# A nanobody against a Methanobrevibacter methyltransferase

A lysine projecting from a helix was the landmark of this site on a SAM-dependent methyltransferase from Methanobrevibacter. Beside it lay strands and loops bearing a mix of charged and nonpolar side chains. All structures and binding effects described here were predicted by computation, and none was measured in a laboratory.

Target sequence, possibly one domain of the protein: MNNKSFWNRYASVYDKIIGNKINNNEMFNFILKYTGKDDRLIEAACGTGAFTCLLSPNLGEIIAFDYSEEMVKKAKNKTKNLNNVEVSVGDLNNINYEDNYFDVALAANVLHLLDKPETAISELTRVVKDNGILILPTYVKGNTFQRLMLKTLKLFIFESNEWSKNEYLCFLKNHDLEILDYDVFNAGQPLCVAIIKNSK

Starting nanobody (VHH): QVQLQESGGGSVQAGGSLRLSCVASGSITSIAFMDWYRQAPGKQRELVAGIFYGGVALYGDFVKGRFTISRDNAKNTVYLQMDSLKPEDTAVYYCAALQRIGGRGSRRYWGHGTQVTVSS

Backbone model:
């Protein structure tokens, strides 16, 4: 997230364009191969809670956070009837939990926005148990129309990366992340979901 | 268990080509991803190229179209075709494989490496 006030201002539009399109049964089933019903999951950059709502029925607990107060407000409202979900304002570069507290981390569509993704990766790997899982979905280059839509949205935030699938997976490998599996799903745009084995 | 054996390294003049091979043997079911790393003296190991079982390839940024990874699943072998070699490509090249063991289980294997030397 390059501009907190941009995301605070456009949270509702984001939810309509991106959030509603991640409800994909194939993607859900893919993710569930790597989660367990008693898992404690941390969700970094949860946005308006689309993944949160999708996953909560199949997990023990979700602790979700976003840097944007407006995103958190919408996520709290969307998750208000889920008794295993907590949503708060937080910072991916400084996760206020002890080492090895979580079974799984989810961080969707965030790493490509960070100036120093190394800090965020270090925090995610720190709080997740050895042999735990990181789930790292990100939108990757689609067709020309999809790319034009992304550039339009980015006109209000400063320069950010627009990755091909190859560039994204290589980025993960170059940060010493062990890719256990991946697949690409149609979520309005191609969404590459990488499953990372957390080895410490 | 899985054993990885690299071959095809050696010395070549700048602008030349080499083809590396890595053969996987042993309990080779469920190998999802095989890749090549390199490590030059005094440098950190870096990804050169990787290939998923289904044929999707990844390349490190420095490759810039000069190298091509391919996989022969029947022989459990990956190849790295290295063209337009430069002196900075001089390194030990290591084959690696990731085996899925079901659910969250995985195991990573490394070869012993093969030396590639590119002279000016």
């Amino acid at each position: 997230m390059n501009n907190k006030s941009f995301w605070n201002r456009y949270a509702s539009v984001y939810d309509k364009i991106i959030g509603n399109k991640i409800n994909n049964n194939e993607m859900f089933n893919f993710i569930l191969k790597y989660t367990g019903k008693d898992d404690r999951l941390i969700e970094a950059a949860c946005g308006t809670g689309a993944f949160t709502c999708l996953l909560s029925p199949n997990l023990g607990e979700i602790i979700a956070f976003d840097y944007s107060e407006e995103m958190v407000k919408k996520a709290k409202n969307k998750t208000k009837n889920l008794n295993n979900v907590e949503v708060s304002v937080g910072d991916l570069n400084n996760i206020n939990y002890e080492d090895n507290y979580f079974d799984v981390a989810l961080a969707a569509n965030v790493l490509h926005l960070l100036d120093k993704p190394e800090t965020a990766i270090s925090e995610l790997t720190r709080v997740v148990k050895d042999n735990g899982i990181l789930i790292l979905p990100t939108y990757v280059k689609g067709n020309t129309f999809q790319r034009l839509m992304l550039k339009t949205l980015k006109l209000f935030i400063f320069e950010s990366n627009e990755w091909s699938k190859n560039e994204y997976l290589c980025f993960l490998k170059n940060h010493d992340l062990e890719i256990l599996d991946y697949d690409v799903f149609n979520a309005g745009q191609p969404l590459c979901v990488a499953i990372i084995k957390n080895s410490k | 268990q899985v054993q990885l054996q690299e071959s095809g390294g050696g010395s070549v003049q700048a602008g030349g080509s080499l083809r590396l091979s890595c053969v996987a043997s042993g309990s080779i079911t469920s190998i999802a991803f095989m890749d090549w790393y390199r490590q030059a003296p005094g440098k950190q190991r870096e990804l050169v190229a990787g290939i998923f079982y289904g044929g999707v390839a990844l390349y490190g940024d420095f490759v810039k179209g000069r190298f091509t990874i391919s996989r022969d699943n029947a022989k459990n072998t990956v190849y790295l075709q290295m063209d337009s070699l430069k002196p900075e490509d001089t390194a030990v090249y290591y084959c690696a494989a990731l085996q899925r063991i079901g659910g969250r289980g995985s195991r990573r294997y490394w070869g012993h490496g093969t030396q590639v030397t590119v002279s000016s």

Numbering runs sequentially along each chain and follows no antibody scheme. That lysine, the target's Lys173, was ringed by the binder's Phe33, Asp35, Tyr37, Leu47 and Arg108. Every change was made in the binder, and each mutant was compared with the template, the best design up to that point.

## CDR3 and the target's strands and loops

Gly103Ile ranked about the same as the starting template. The glycine had only grazed the target's Lys33, Tyr34 and Leu180, whereas isoleucine rested against Tyr34. The backbone of binder Tyr59 also gained a hydrogen bond to target Asn166. These additions brought no net benefit, and the change was not kept.

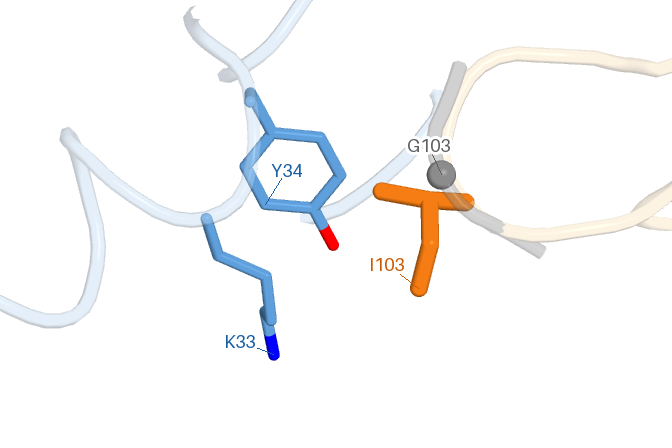
Gly103Ile near target Lys33 and Tyr34, with the old side chain in gray, the new one in orange and target residues in blue. Here and below, any dashes link polar atoms that lie close in one sampled model; the text counts only contacts that most of the models share.

Arg104Glu weakened the modelled interaction. Arginine had formed a salt bridge with target Asp39, donated a hydrogen bond to the Tyr34 backbone and lain against Ile133. The mutant could not be placed reliably. Glutamate probably suited this spot poorly because it could not donate that bond and brought negative charge toward Asp39.

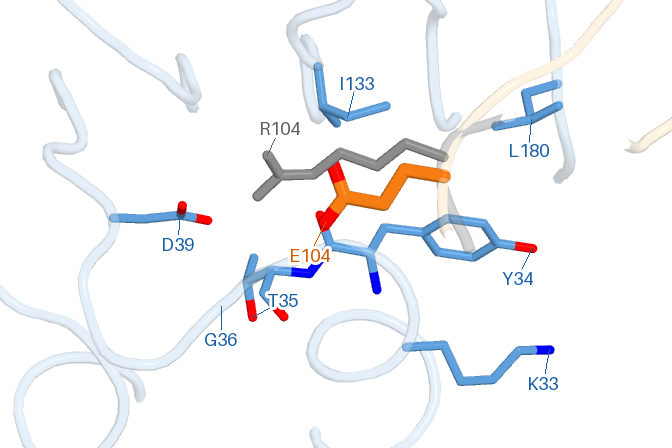
Arg104Glu laid onto the template's pose, with target residues including Tyr34, Asp39 and Ile133.

Arg108Gln also ranked worse. The arginine had sat close to the like charge of target Lys173, so neutralizing it might have seemed helpful, yet the mutant's binding mode was uncertain. The starting contacts did not explain the loss.

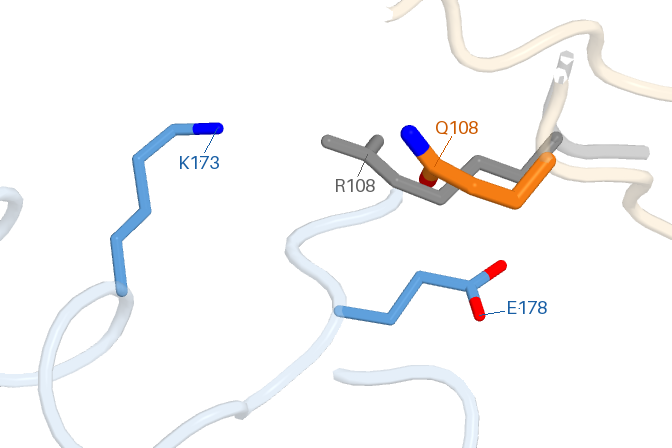
Arg108Gln beside target Lys173 and Glu178.

With Arg100Ile + Ser106Asp, the predicted interaction got weaker. Arg100 had lain along target Leu180 and paired with Asp181, while Ser106 had hydrogen-bonded to Glu178 and Lys197. No dependable pose emerged. Losing a salt bridge and placing an acid near Glu178 were both plausible causes, but this mutant could not separate them.

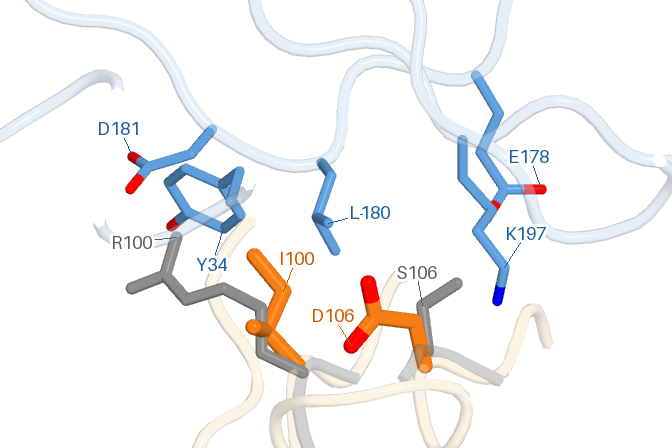
Arg100Ile + Ser106Asp laid onto the template's pose, near target Glu178, Leu180, Asp181 and Lys197.

## Around the target's Tyr182 and Lys173

Val56Thr left the ranking essentially unchanged. This CDR2 valine had made only glancing contact with target Lys165 and Tyr182. Threonine, similar in shape but bearing a hydroxyl, hydrogen-bonded to Tyr182, and binder Leu98 picked up contact with target Leu180. The polar group was tolerated without being rewarded, so valine stayed.

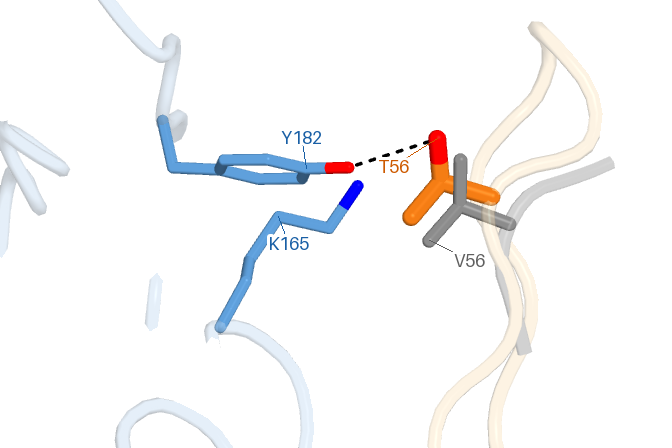
Val56Thr next to target Lys165 and Tyr182.

Asp35Phe ranked worse than the template. The CDR1 aspartate had formed a salt bridge with target Lys173, and with phenylalanine the complex had no well-defined arrangement. A bulky neutral ring presumably left the lysine without its countercharge in an already crowded spot.

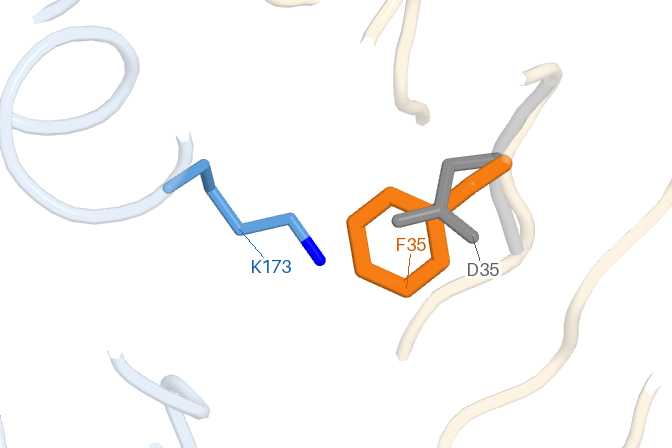
Asp35Phe laid onto the template's pose beside target Lys173.

## The polar side chains of CDR3

Arg100Ala gave a weaker modelled interaction. Alanine was too short to replace the arginine's contact with target Leu180, had no charge for Asp181, and yielded no trustworthy pose. Removing Arg100 was therefore damaging by itself, which could account for the earlier double mutant.

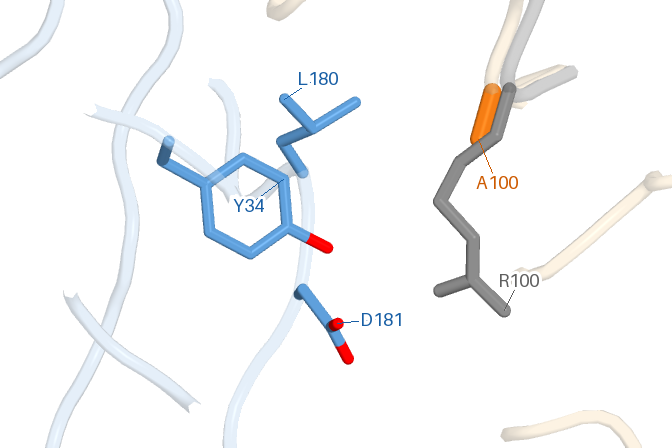
Arg100Ala laid onto the template's pose, near target Tyr34, Leu180 and Asp181.

The Ser106Gly mutant fell below the template in rank, and its placement was unreliable. Glycine removed the hydroxyl that had reached target Glu178 and Lys197, but it also allowed the backbone more freedom. This result alone could not show which effect mattered.

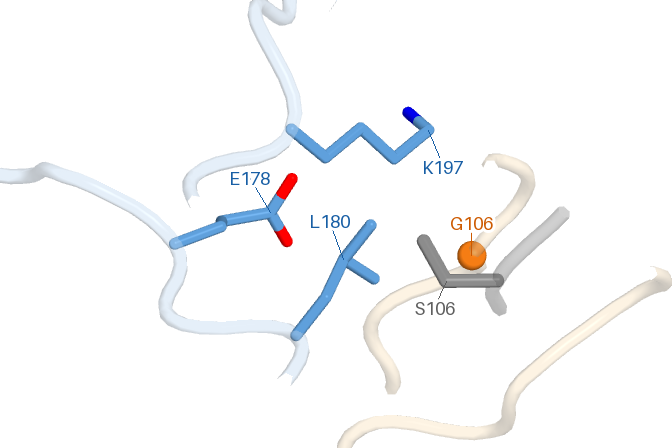
Ser106Gly near target Glu178, Leu180 and Lys197.

Arg104Tyr weakened the predicted interaction. Tyrosine offered bulk and a hydrogen-bond donor but no charge for target Asp39, and the pose was again unresolved. Together with the glutamate mutant, this suggested that the position needed a long, positively charged side chain. The starting design remained the template.

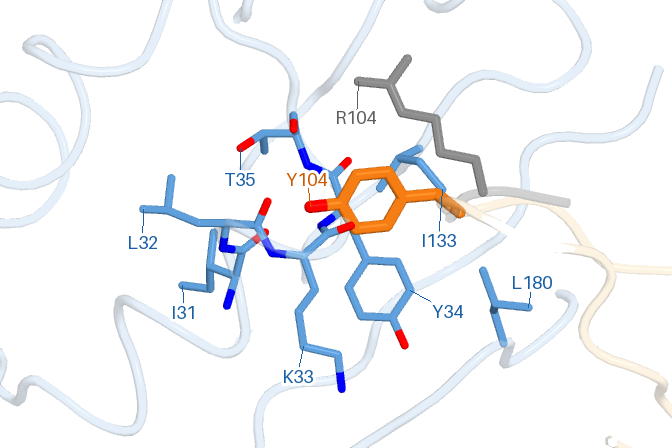
Arg104Tyr laid onto the template's pose, with target residues including Lys33, Tyr34 and Ile133.

## CDR2 along the helix, and CDR3 near the target's Lys197

Leu58Ile + Gly105Asp ranked better and became the template. Leu58 had rested on target Asn166 and Leu169, whereas isoleucine met Cys170 and Lys173 farther along the helix. Gly105 had skimmed target Leu180 and Lys197, and aspartate only brushed Lys197. Closer helix packing or a loose charge attraction might have helped, but neither change was tested alone.

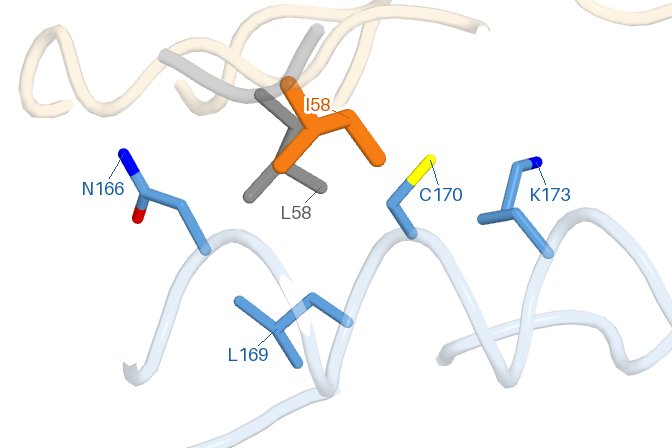
Leu58Ile against target Asn166, Leu169, Cys170 and Lys173.

Val56Asp strengthened the modelled interaction further and was carried forward. In this template, valine had leaned on target Lys165. Aspartate formed a salt bridge with that lysine and a hydrogen bond to Tyr182. Threonine had reached Tyr182 without benefit, so the charge pairing was the likelier source of the gain, although the two were tested on different templates.

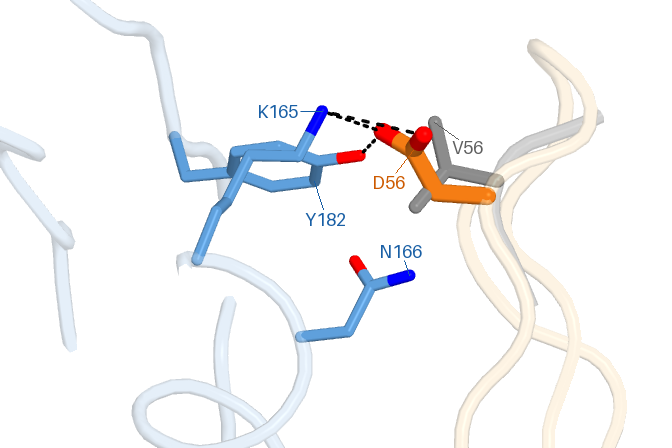
Val56Asp among target Lys165, Asn166 and Tyr182.

Phe52Leu + Ser106Thr ranked far worse. Leucine still touched target Tyr182, as Phe52 had. Threonine kept the serine's hydrogen bonds to Glu178 and Lys197 and added packing against Leu180 and Lys197, while binder Phe33 gained contact with Tyr182. The contacts offered no explanation for so large a drop. Either the lost aromatic ring or a branched residue within CDR3 could have been responsible.

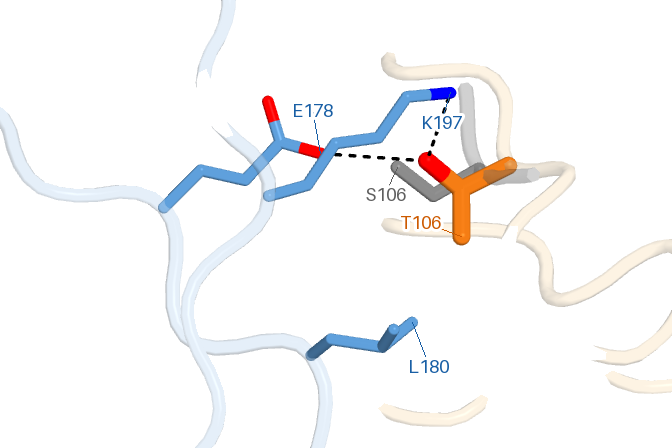
Ser106Thr beside target Glu178, Leu180 and Lys197.

Ser106Ala made no appreciable difference to the ranking and was not adopted. Alanine gave up the side-chain hydrogen bonds to target Glu178 and Lys197 but kept the backbone bond to Lys197. The hydroxyl was thus dispensable on this template, which hinted that glycine's earlier loss had come from loop flexibility.

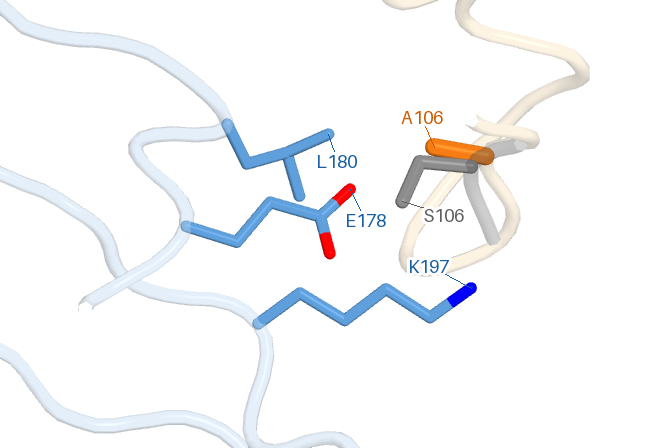
Ser106Ala near target Glu178, Leu180 and Lys197.

## CDR1 at the target's Lys173

With Phe33Leu the modelled interaction got stronger, and this mutant became the template. Phenylalanine had pressed against target Lys173, which leucine scarcely reached. Binder Tyr37 regained a hydrogen bond to that lysine, and the backbones of binder Tyr59 and Arg104 bonded to target Asn174 and Lys197, respectively. Meanwhile, binder Ile58 lost contact with Asn166, and Ser106 lost its bond to Glu178 and its backbone bond to Lys197. The smaller side chain may have let the nanobody settle differently around Lys173.

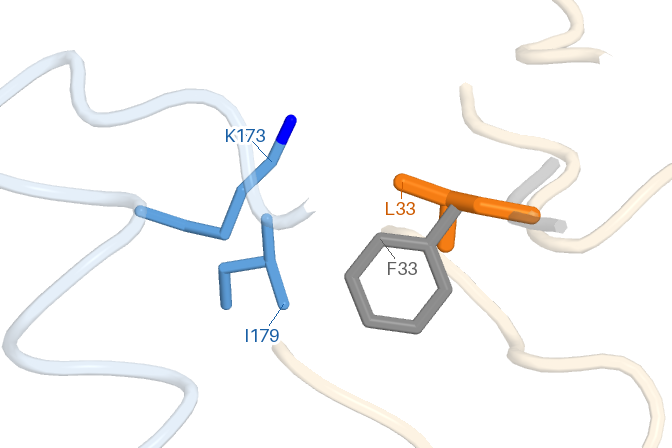
Phe33Leu near target Lys173 and Ile179.

## The CDR3 tip at the target's Tyr34

On this template, Gly103Ile ranked far worse. As before, isoleucine lay against target Tyr34, where glycine had made only faint contact. This time the backbone bonds from binder Tyr59 to Asn174 and from Arg104 to Lys197 disappeared, as did Asp56's packing against Asn166. Binder Ile58 returned to Asn166, Asp105 formed a salt bridge with Lys197, and the Ser106 backbone bonded to that lysine. A change that had been harmless in the starting design apparently disturbed the newer fit.

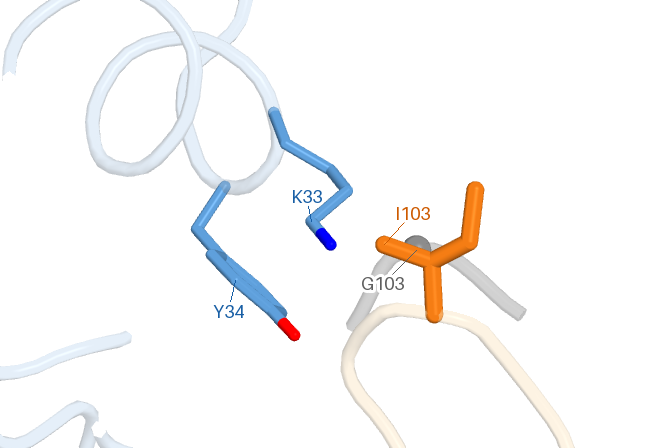
Gly103Ile beside target Lys33 and Tyr34.

Gly103Leu likewise made the predicted interaction much weaker. Leucine lay against both target Lys33 and Tyr34. Binder Arg100 gained a hydrogen bond to Tyr34 but lost its packing on Asp181. The Ile58 contact with Asn166 and the Asp105 salt bridge appeared again, while the Tyr59 bond to Asn174 and the Asp56 contact with Asn166 again vanished. These shared shifts suggested that bulk at the loop tip displaced distant parts of this template's interface, and glycine was retained.

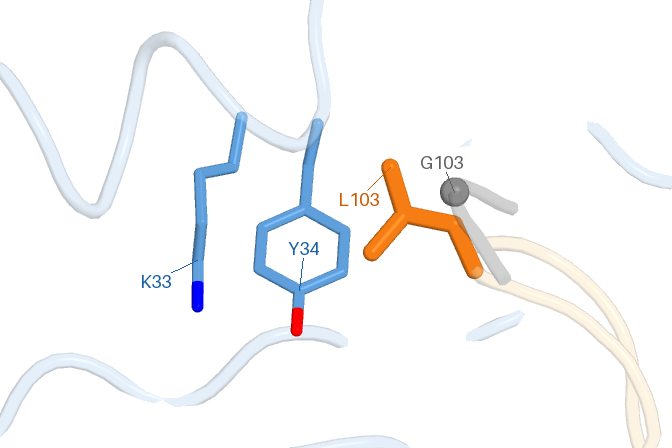
Gly103Leu beside target Lys33 and Tyr34.

## What the target asks of a binder

The best design carried Phe33Leu + Val56Asp + Leu58Ile + Gly105Asp. It ranked far better than the start, and its interface was predicted with moderate confidence.

Final nanobody: QVQLQESGGGSVQAGGSLRLSCVASGSITSIALMDWYRQAPGKQRELVAGIFYGGDAIYGDFVKGRFTISRDNAKNTVYLQMDSLKPEDTAVYYCAALQRIGGRDSRRYWGHGTQVTVSS

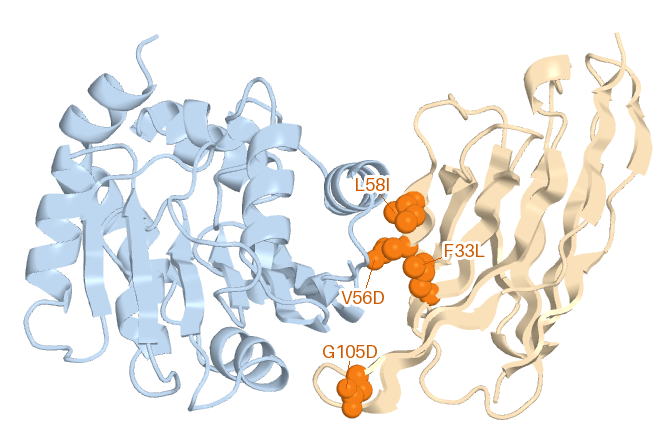
The final complex, with the target in pale blue, the binder in pale orange and side chains that differ from the start as orange spheres.

The predictions favored matching the target's charges. On the helix, they called for acids at binder positions 35 and 56, facing Lys173 and Lys165. In CDR3, they called for arginines at 100 and 104, facing Asp181 and Asp39. Arg108 was also worth keeping despite its proximity to Lys173, and in the final model it paired with target Glu178.

Around these charges, the preferred binder had leucine in place of phenylalanine at 33, with Tyr37 and Leu47 meeting target Lys173. Phe52 covered target Leu169, Ile179 and Tyr182, and Ile58 lay along the helix, where neighboring binder backbone groups bonded to Asn166 and Asn174. Ile58 and Asp105 were supported only as a pair, and position 106 accepted serine or alanine.

The predictions argued against removing the CDR3 arginines or Asp35, putting glycine at 106, combining Leu52 with Thr106, or adding a bulky side chain at 103 in the improved design. Extra contacts at the loop tip were a poor trade when the predicted fit along the helix shifted with them.